Fitting a nanobody to formate dehydrogenase subunit delta

How can a binder cover greasy methionine and aromatic side chains while satisfying the histidines, serines and arginine among them? That is the problem posed by this site, built from helices and a short loop, on formate dehydrogenase subunit delta from Spongiibacteraceae. The structures and binding effects here, however plausible, are computed rather than measured.

Target: MTNVTTNTLDSAEHLVRMANSIAENLRHGASSDSDAAQQVAHHLRRFWAGSMKTQLKQYVLAGGQGLSDVARQAIDLIG

Starting nanobody: EVQLVESGGGVVQPGGSLRLSCVASRIIDNLGVVAWYRQTPGNQRDWLATIFIDGLTFYADSVKGRFTVSRDNAKNTVYLQMNSLRPEDTALYYCRDYDYDYWGQGTLVTVSS

In silico complex, binder last:
């Protein structure tokens, strides 16, 4: 449960949880994973701070463990 | 220099409530995505809650149902309502705007029986 914690690890974990939650909600209303990923990417671009997006991209480069398929696709879409 | 100021901390008995405020300094135009953290002795900063500009909120499991984050964009202020407080909630509480590298000095919450 308790991680050896830096701000980076804690920040990424809750960002992953939030991204997955948004992806799950938007997937239920979407026609495909690809459509859902586009909607999640829109939310990331519009509402997420630049530092949050940077941390998510770095997290994906490091393996992206714990991200759902839709959330991962969305993060790839924002560049 | 842009800074955030936390206030509203104090001493309260278990089961009590406190409301914390996070106000941007006068040189910040608008708060963006804001999170609350707390730090206990032993130098751990634990994420508690995040609120987005559109009002979407997320909570850590440890505080879900007891803490509520809210915002008043007209006052450039974010709040943390803390209910059903426990001794384990004793900590220094910080707010953070995700685009800034600064943490304020925090506001101390002490819950003691």
């Amino acid at each position: 449960m308790t991680n050896v914690t830096t701000n980076t690890l804690d920040s990424a974990e809750h960002l992953v949880r939030m991204a997955n939650s948004i992806a799950e909600n938007l997937r239920h209303g979407a026609s495909s994973d690809s459509d859902a990923a586009q909607q999640v990417a829109h939310h990331l671009r519009r509402f997420w701070a630049g530092s949050m997006k940077t941390q998510l991209k770095q997290y994906v480069l490091a393996g992206g463990q714990g991200l759902s398929d839709v959330a991962r696709q969305a993060i790839d879409l924002i560049g | 220099e842009v800074q955030l100021v936390e206030s509203g901390g104090g001493v309260v008995q278990p089961g009590g409530s406190l409301r914390l405020s996070c106000v941007a300094s006068r040189i910040i135009d608008n708060l963006g995505v804001v999170a609350w953290y707390r730090q206990t002795p032993g130098n751990q900063r634990d994420w508690l809650a995040t609120i987005f500009i559109d009002g979407l909120t997320f909570y850590a499991d440890s505080v879900k149902g007891r803490f509520t984050v809210s915002r008043d964009n007209a006052k450039n202020t974010v709040y943390l309502q803390m209910n059903s407080l426990r001794p384990e909630d004793t900590a220094l509480y910080y707010c953070r705007d995700y685009d800034y590298d600064y943490w304020g000095q925090g506001t101390l919450v002490t819950v003691s029986s």

Numbering is sequential along each chain, not by an antibody scheme. Every swap is in the binder, and each variant is built on and compared with the baseline, the best design so far.

1. Problem: Does L56W/F58N make the binder stick better? Solution: No, predicted binding is far worse. In the baseline's CDR2, Leu56 rests on target Ile22, and Phe58 covers target Met18, Ser21 and Ile22. The variant cannot be placed reliably. A bulky indole beside a small polar amide may suit this greasy patch poorly, but the effects cannot be separated.

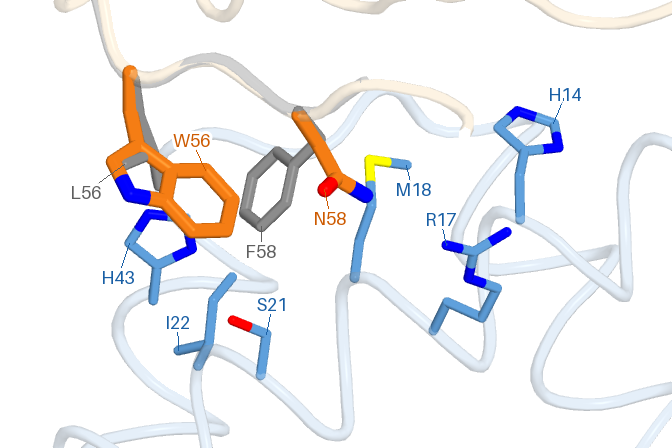
L56W/F58N overlaid on the baseline pose near target Met18, Ser21 and Ile22, with old side chains gray, new ones orange and target residues blue. These views use one predicted model apiece and draw its polar contacts as dashes; a bond that most other predictions lack is treated as absent in the text.

2. Problem: What is the binding outcome of F52R/F58M? Solution: A large predicted reduction. Binder Phe52, in CDR2, nestles among target Met18, His43, Phe47, Trp48 and Met52. Arginine would bring charge into that largely nonpolar cluster while methionine removes the ring at 58. Either could explain why no dependable pose emerges.

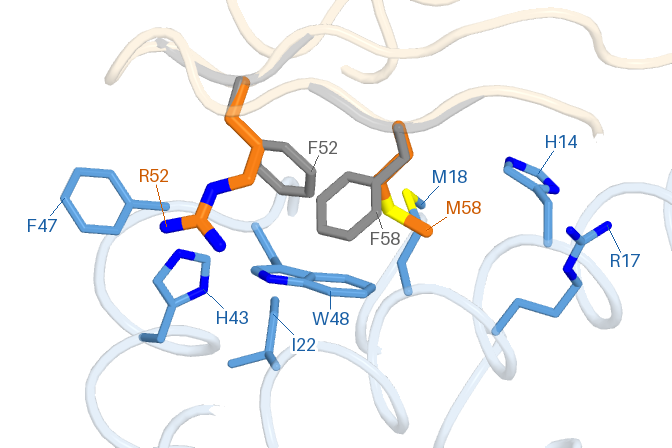
F52R/F58M overlaid on the baseline pose near target Met18, Ile22, Phe47 and Trp48.

3. Problem: Is Y98F predicted to be the better binder? Solution: No, it is predicted to be far worse. Binder Tyr98, in CDR3, hydrogen-bonds to target His14, makes a backbone hydrogen bond to target Ser51 and lies against target Met52. Phenylalanine lacks only the hydroxyl, yet the pose becomes uncertain, suggesting that the His14 bond is an anchor.

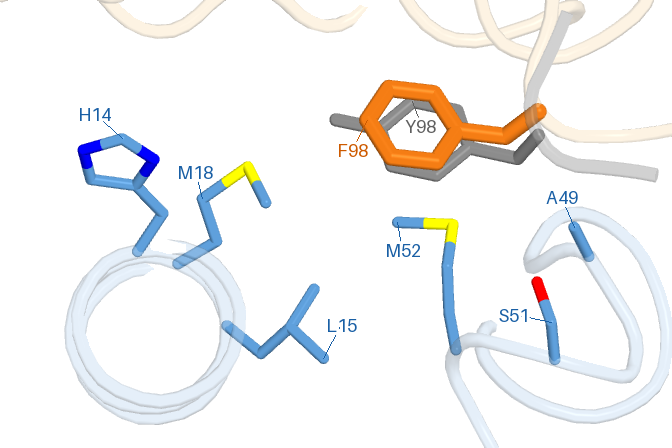
Y98F with target His14, Ser51 and Met52.

4. Problem: Does L56S hold the target more firmly than the baseline does? Solution: No, less firmly in the prediction, and without a trustworthy pose. Serine is short and polar, so it probably cannot replace leucine's hydrophobic contact with target Ile22.

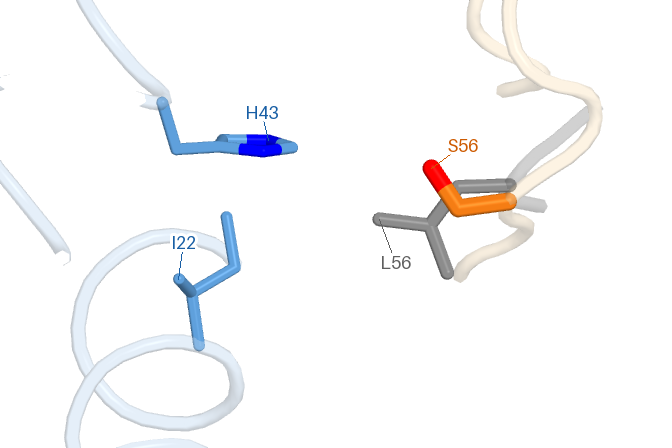
L56S with target Ile22 and His43.

5. Problem: Which binds more strongly, V33P/Y98F or the baseline? Solution: The baseline, by a wide computed margin. Binder Val33, in CDR1, shares target Met52 with binder Tyr98, and the variant's own contacts are unresolved. Y98F alone already causes a large drop, so this says little about proline.

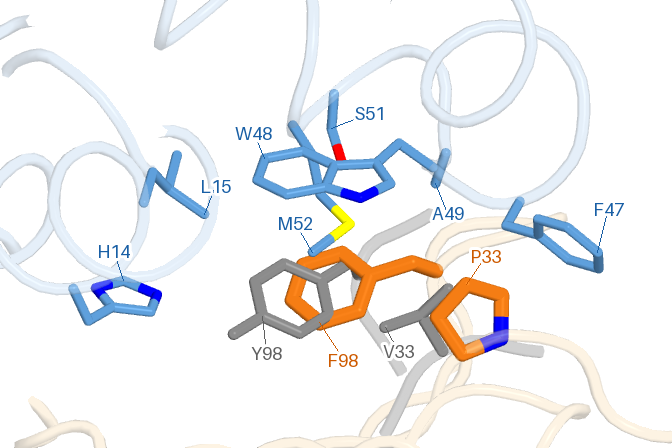
V33P/Y98F with target His14, Ala49, Ser51 and Met52.

6. Problem: True or false: L56M/Y98S weakens binding. Solution: True, it is predicted to be much weaker, with no settled pose. Serine has a hydroxyl but presumably lacks tyrosine's reach toward target His14 and its surface against target Met52. What flexible methionine does beside target Ile22 is not isolated.

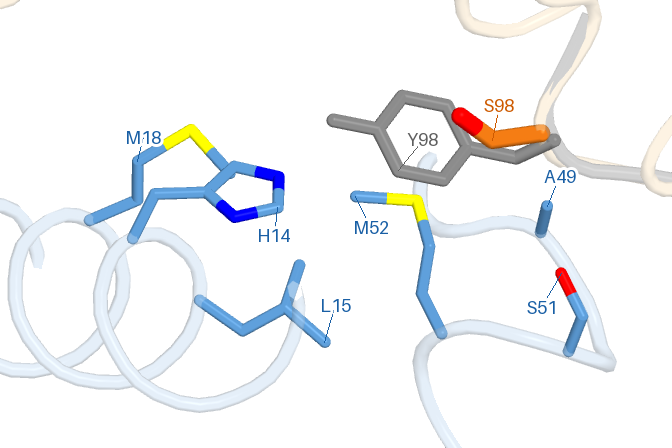
Y98S overlaid on the baseline pose near target His14, Ser51 and Met52.

7. Problem: Does F58H/D99L improve the grip? Solution: No, modelled binding is far worse, and the pose is unclear. Histidine brings a more polar ring to target Met18 and Ile22. Leucine removes the charge of CDR3 Asp99, which only grazes target Ala49 and Gly50. Either swap could be responsible.

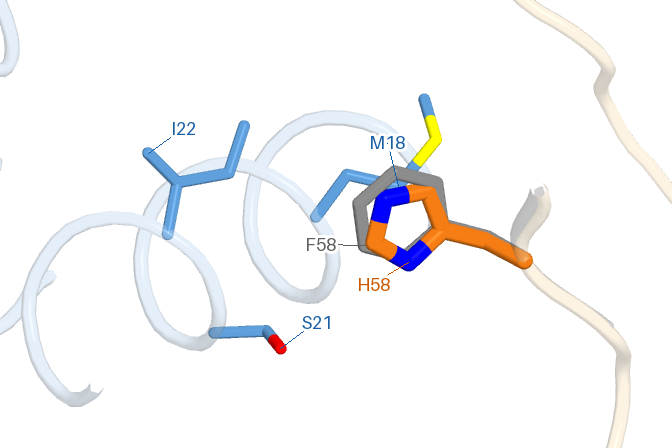
F58H overlaid on the baseline pose near target Met18, Ser21 and Ile22.

8. Problem: What does F58L do to binding? Solution: No meaningful shift is predicted, and the baseline stays. Leucine keeps target Met18 but gives up Ser21 and Ile22, and binder Asp61 loses its salt bridge to target Arg17. These losses may be offset as binder framework Trp47 settles against target Arg17 and Met18, and binder Asp54 hydrogen-bonds to target His43.

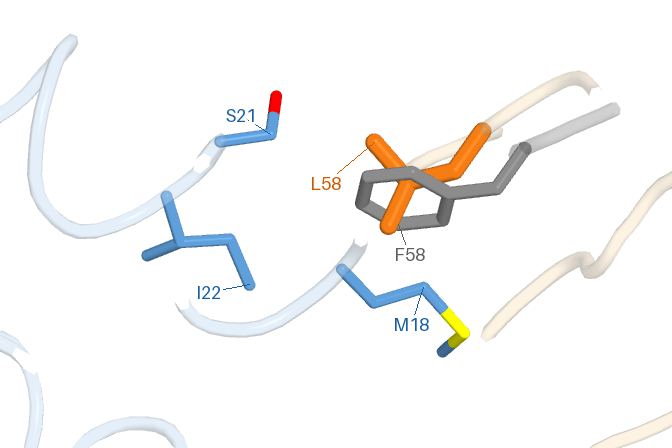
F58L with target Met18, Ser21 and Ile22.

9. Problem: Is L56I the better binder? Solution: No, it is predicted to be worse. Isoleucine loses leucine's contact with target Ile22 and merely brushes target His43. Binder Tyr37 gains a hydrogen bond to target His14, but binder Asp61 loses its salt bridge. The two side chains are isomers, so shape seems to matter as well as greasiness.

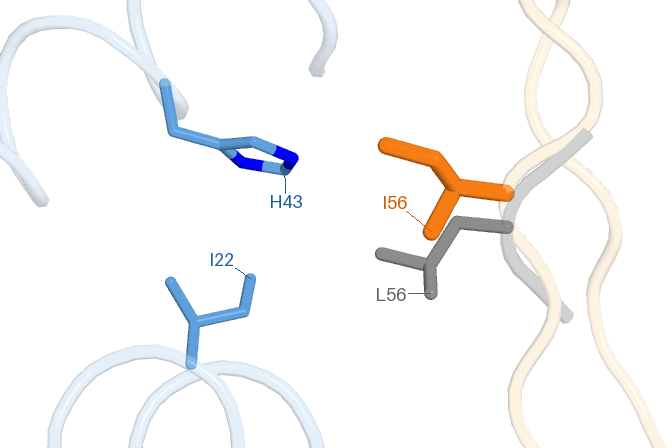
L56I with target Ile22 and His43.

10. Problem: Does T50G/Y98I leave the target more firmly bound? Solution: No, far less firmly by prediction, with no credible pose. Glycine removes the CDR2 side chain that touches target Met18, and isoleucine cannot hydrogen-bond to target His14 as tyrosine does. The latter may suffice, leaving glycine's share unknown.

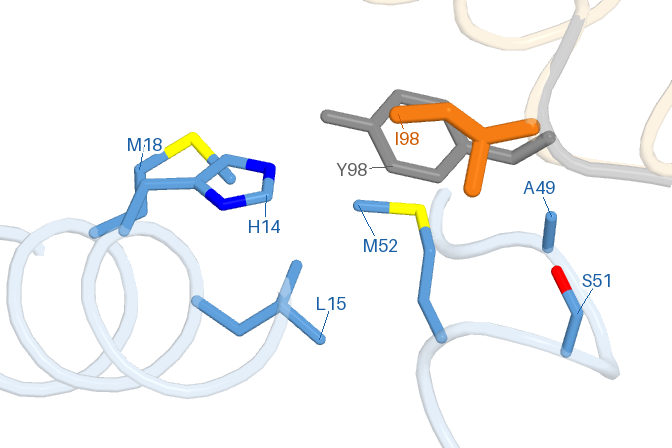
Y98I overlaid on the baseline pose near target His14, Ser51 and Met52.

11. Problem: How does F58W rank against the baseline? Solution: The baseline is expected to bind more strongly. Tryptophan covers target Met18, Ser21 and Ile22 just as phenylalanine does, but binder Leu56 loses contact with Ile22. The larger ring may crowd out its neighbour.

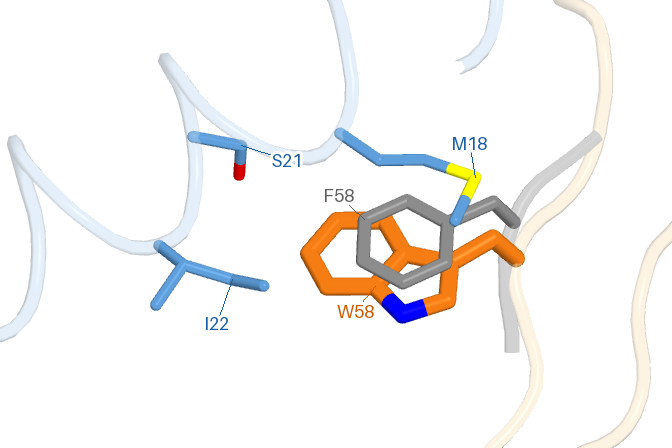
F58W with target Met18, Ser21 and Ile22.

12. Problem: True or false: L56F/F58L makes a weaker binder. Solution: True, far weaker as modelled, and its placement is uncertain. F58L alone is tolerated, which points to Phe56 or the combination. Both original residues touch target Ile22, and exchanging ring and aliphatic chain may leave it poorly covered.

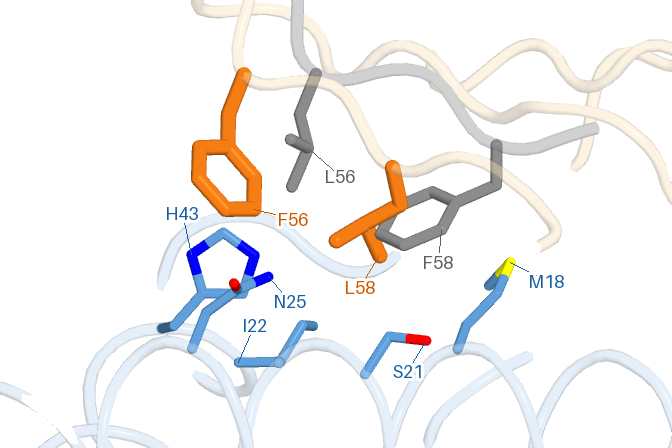
L56F/F58L with target Met18, Ser21, Ile22 and His43.

13. Problem: Does F58H/Y59F help the binder stick? Solution: No, computed binding is far worse, with no reliable pose. Binder Tyr59, in CDR2, only skims target Arg17 before losing its hydroxyl. Both histidine variants fare badly, hinting that polarity is unwelcome over target Met18 and Ile22, though F58H is never tested alone.

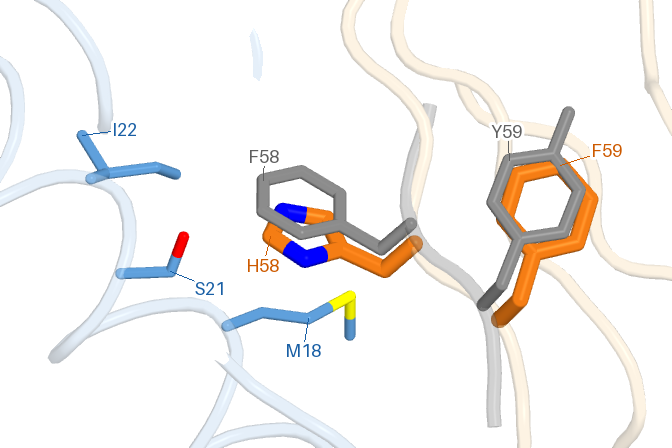
F58H/Y59F with target Met18, Ser21 and Ile22.

14. Problem: What is the outcome of V33P? Solution: A predicted improvement, and it becomes the baseline. Proline keeps valine's contact with target Met52, while binder Asp54 gains a hydrogen bond to target His43. Its ring restricts the backbone and may steady CDR1, although that does not rescue Y98F in variant 5.

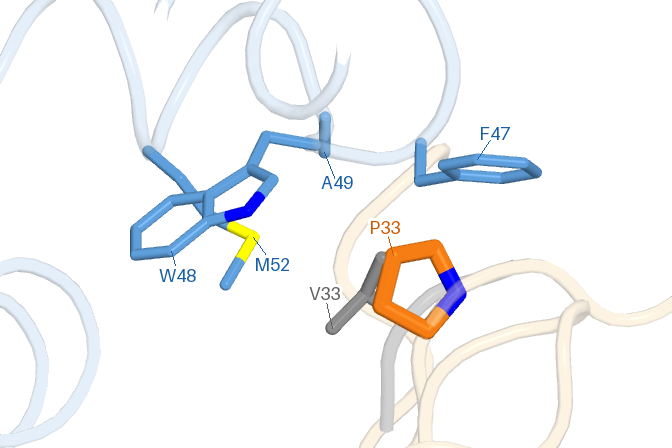
V33P with target Phe47, Trp48, Ala49 and Met52.

15. Problem: Is L31D/D101V a better binder than this baseline? Solution: Yes, it is predicted to be better, and both swaps carry forward. Neither position, in CDR1 and CDR3 respectively, touches the target steadily before or after. Binder Asp99, however, gains a hydrogen bond to the backbone of target Ser51. The effect may be indirect, and neither swap can claim it alone.

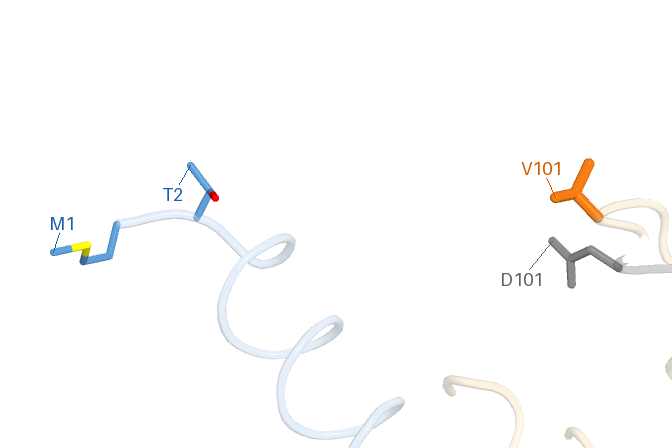
D101V with target Met1 and Thr2.

16. Problem: Does D54F hold the target more firmly? Solution: No, far less firmly in the model. Binder Asp54, in CDR2, hydrogen-bonds to target His43 and leans on target Phe47. Phenylalanine could in principle stack there, but no convincing pose forms. Losing the polar partner for His43, or adding bulk, may be the cause.

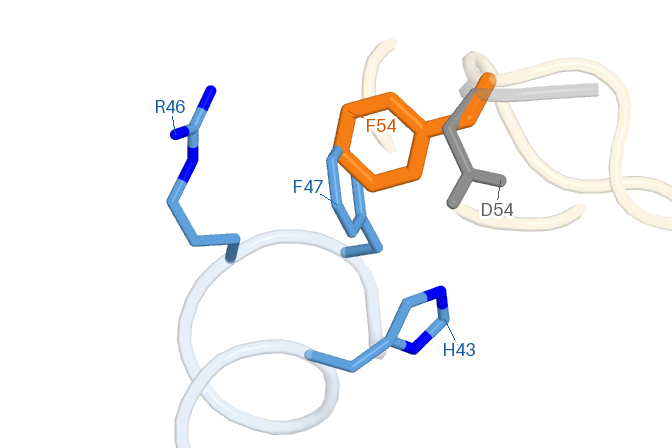
D54F overlaid on the baseline pose near target His43, Arg46 and Phe47.

17. Problem: Which binds more strongly, V34I/I53S or the baseline? Solution: The variant is predicted to be stronger, and both swaps are kept. CDR1 position 34 has no steady target contact with either side chain. In CDR2, Ile53 presses on target Phe47, whereas serine hardly reaches it. The contacts do not explain the gain.

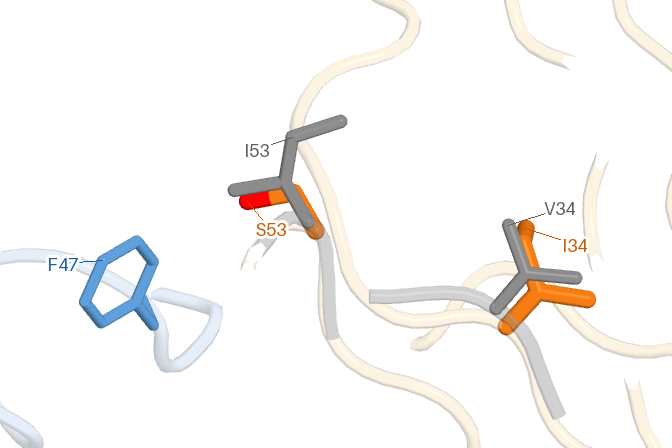
V34I/I53S with target Phe47.

The best design overall carries L31D/V33P/V34I/I53S/D101V. It has a confidently modelled interface and is predicted to bind far better than the start.

Final sequence: EVQLVESGGGVVQPGGSLRLSCVASRIIDNDGPIAWYRQTPGNQRDWLATIFSDGLTFYADSVKGRFTVSRDNAKNTVYLQMNSLRPEDTALYYCRDYDYVYWGQGTLVTVSS

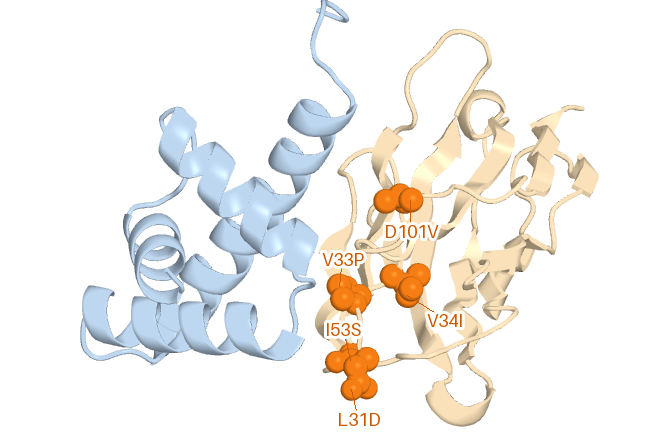
The final complex, with the target pale blue, the binder pale orange and side chains that differ from the start as orange spheres.

What does this target want? The predictions favor a nonpolar centre with well-placed polar partners around it. Binder Phe52 fills the cluster around target Met18, Phe47, Trp48 and Met52, with binder Thr50 also on Met18. Binder Leu56 and Phe58 cover target Ile22: position 56 prefers leucine's shape, while 58 accepts phenylalanine or leucine. Compact Pro33 suits target Ala49 and Met52.

Among the binder's polar residues, the predictions favor Tyr98 with its hydroxyl for target His14 and Asp54 for target His43. Binder Asp99 bonds to target Ser51, and binder Asp61 pairs with target Arg17, though that bridge can be lost without a net predicted cost. The grouped swaps at 31 and 101, and at 34 and 53, are worth keeping as pairs.

The predictions argue against phenylalanine at 98 or 54, serine or isoleucine at 56, and tryptophan at 58. Charge at 52 and polar side chains at 58 also look unfavorable, though that evidence comes only from paired swaps.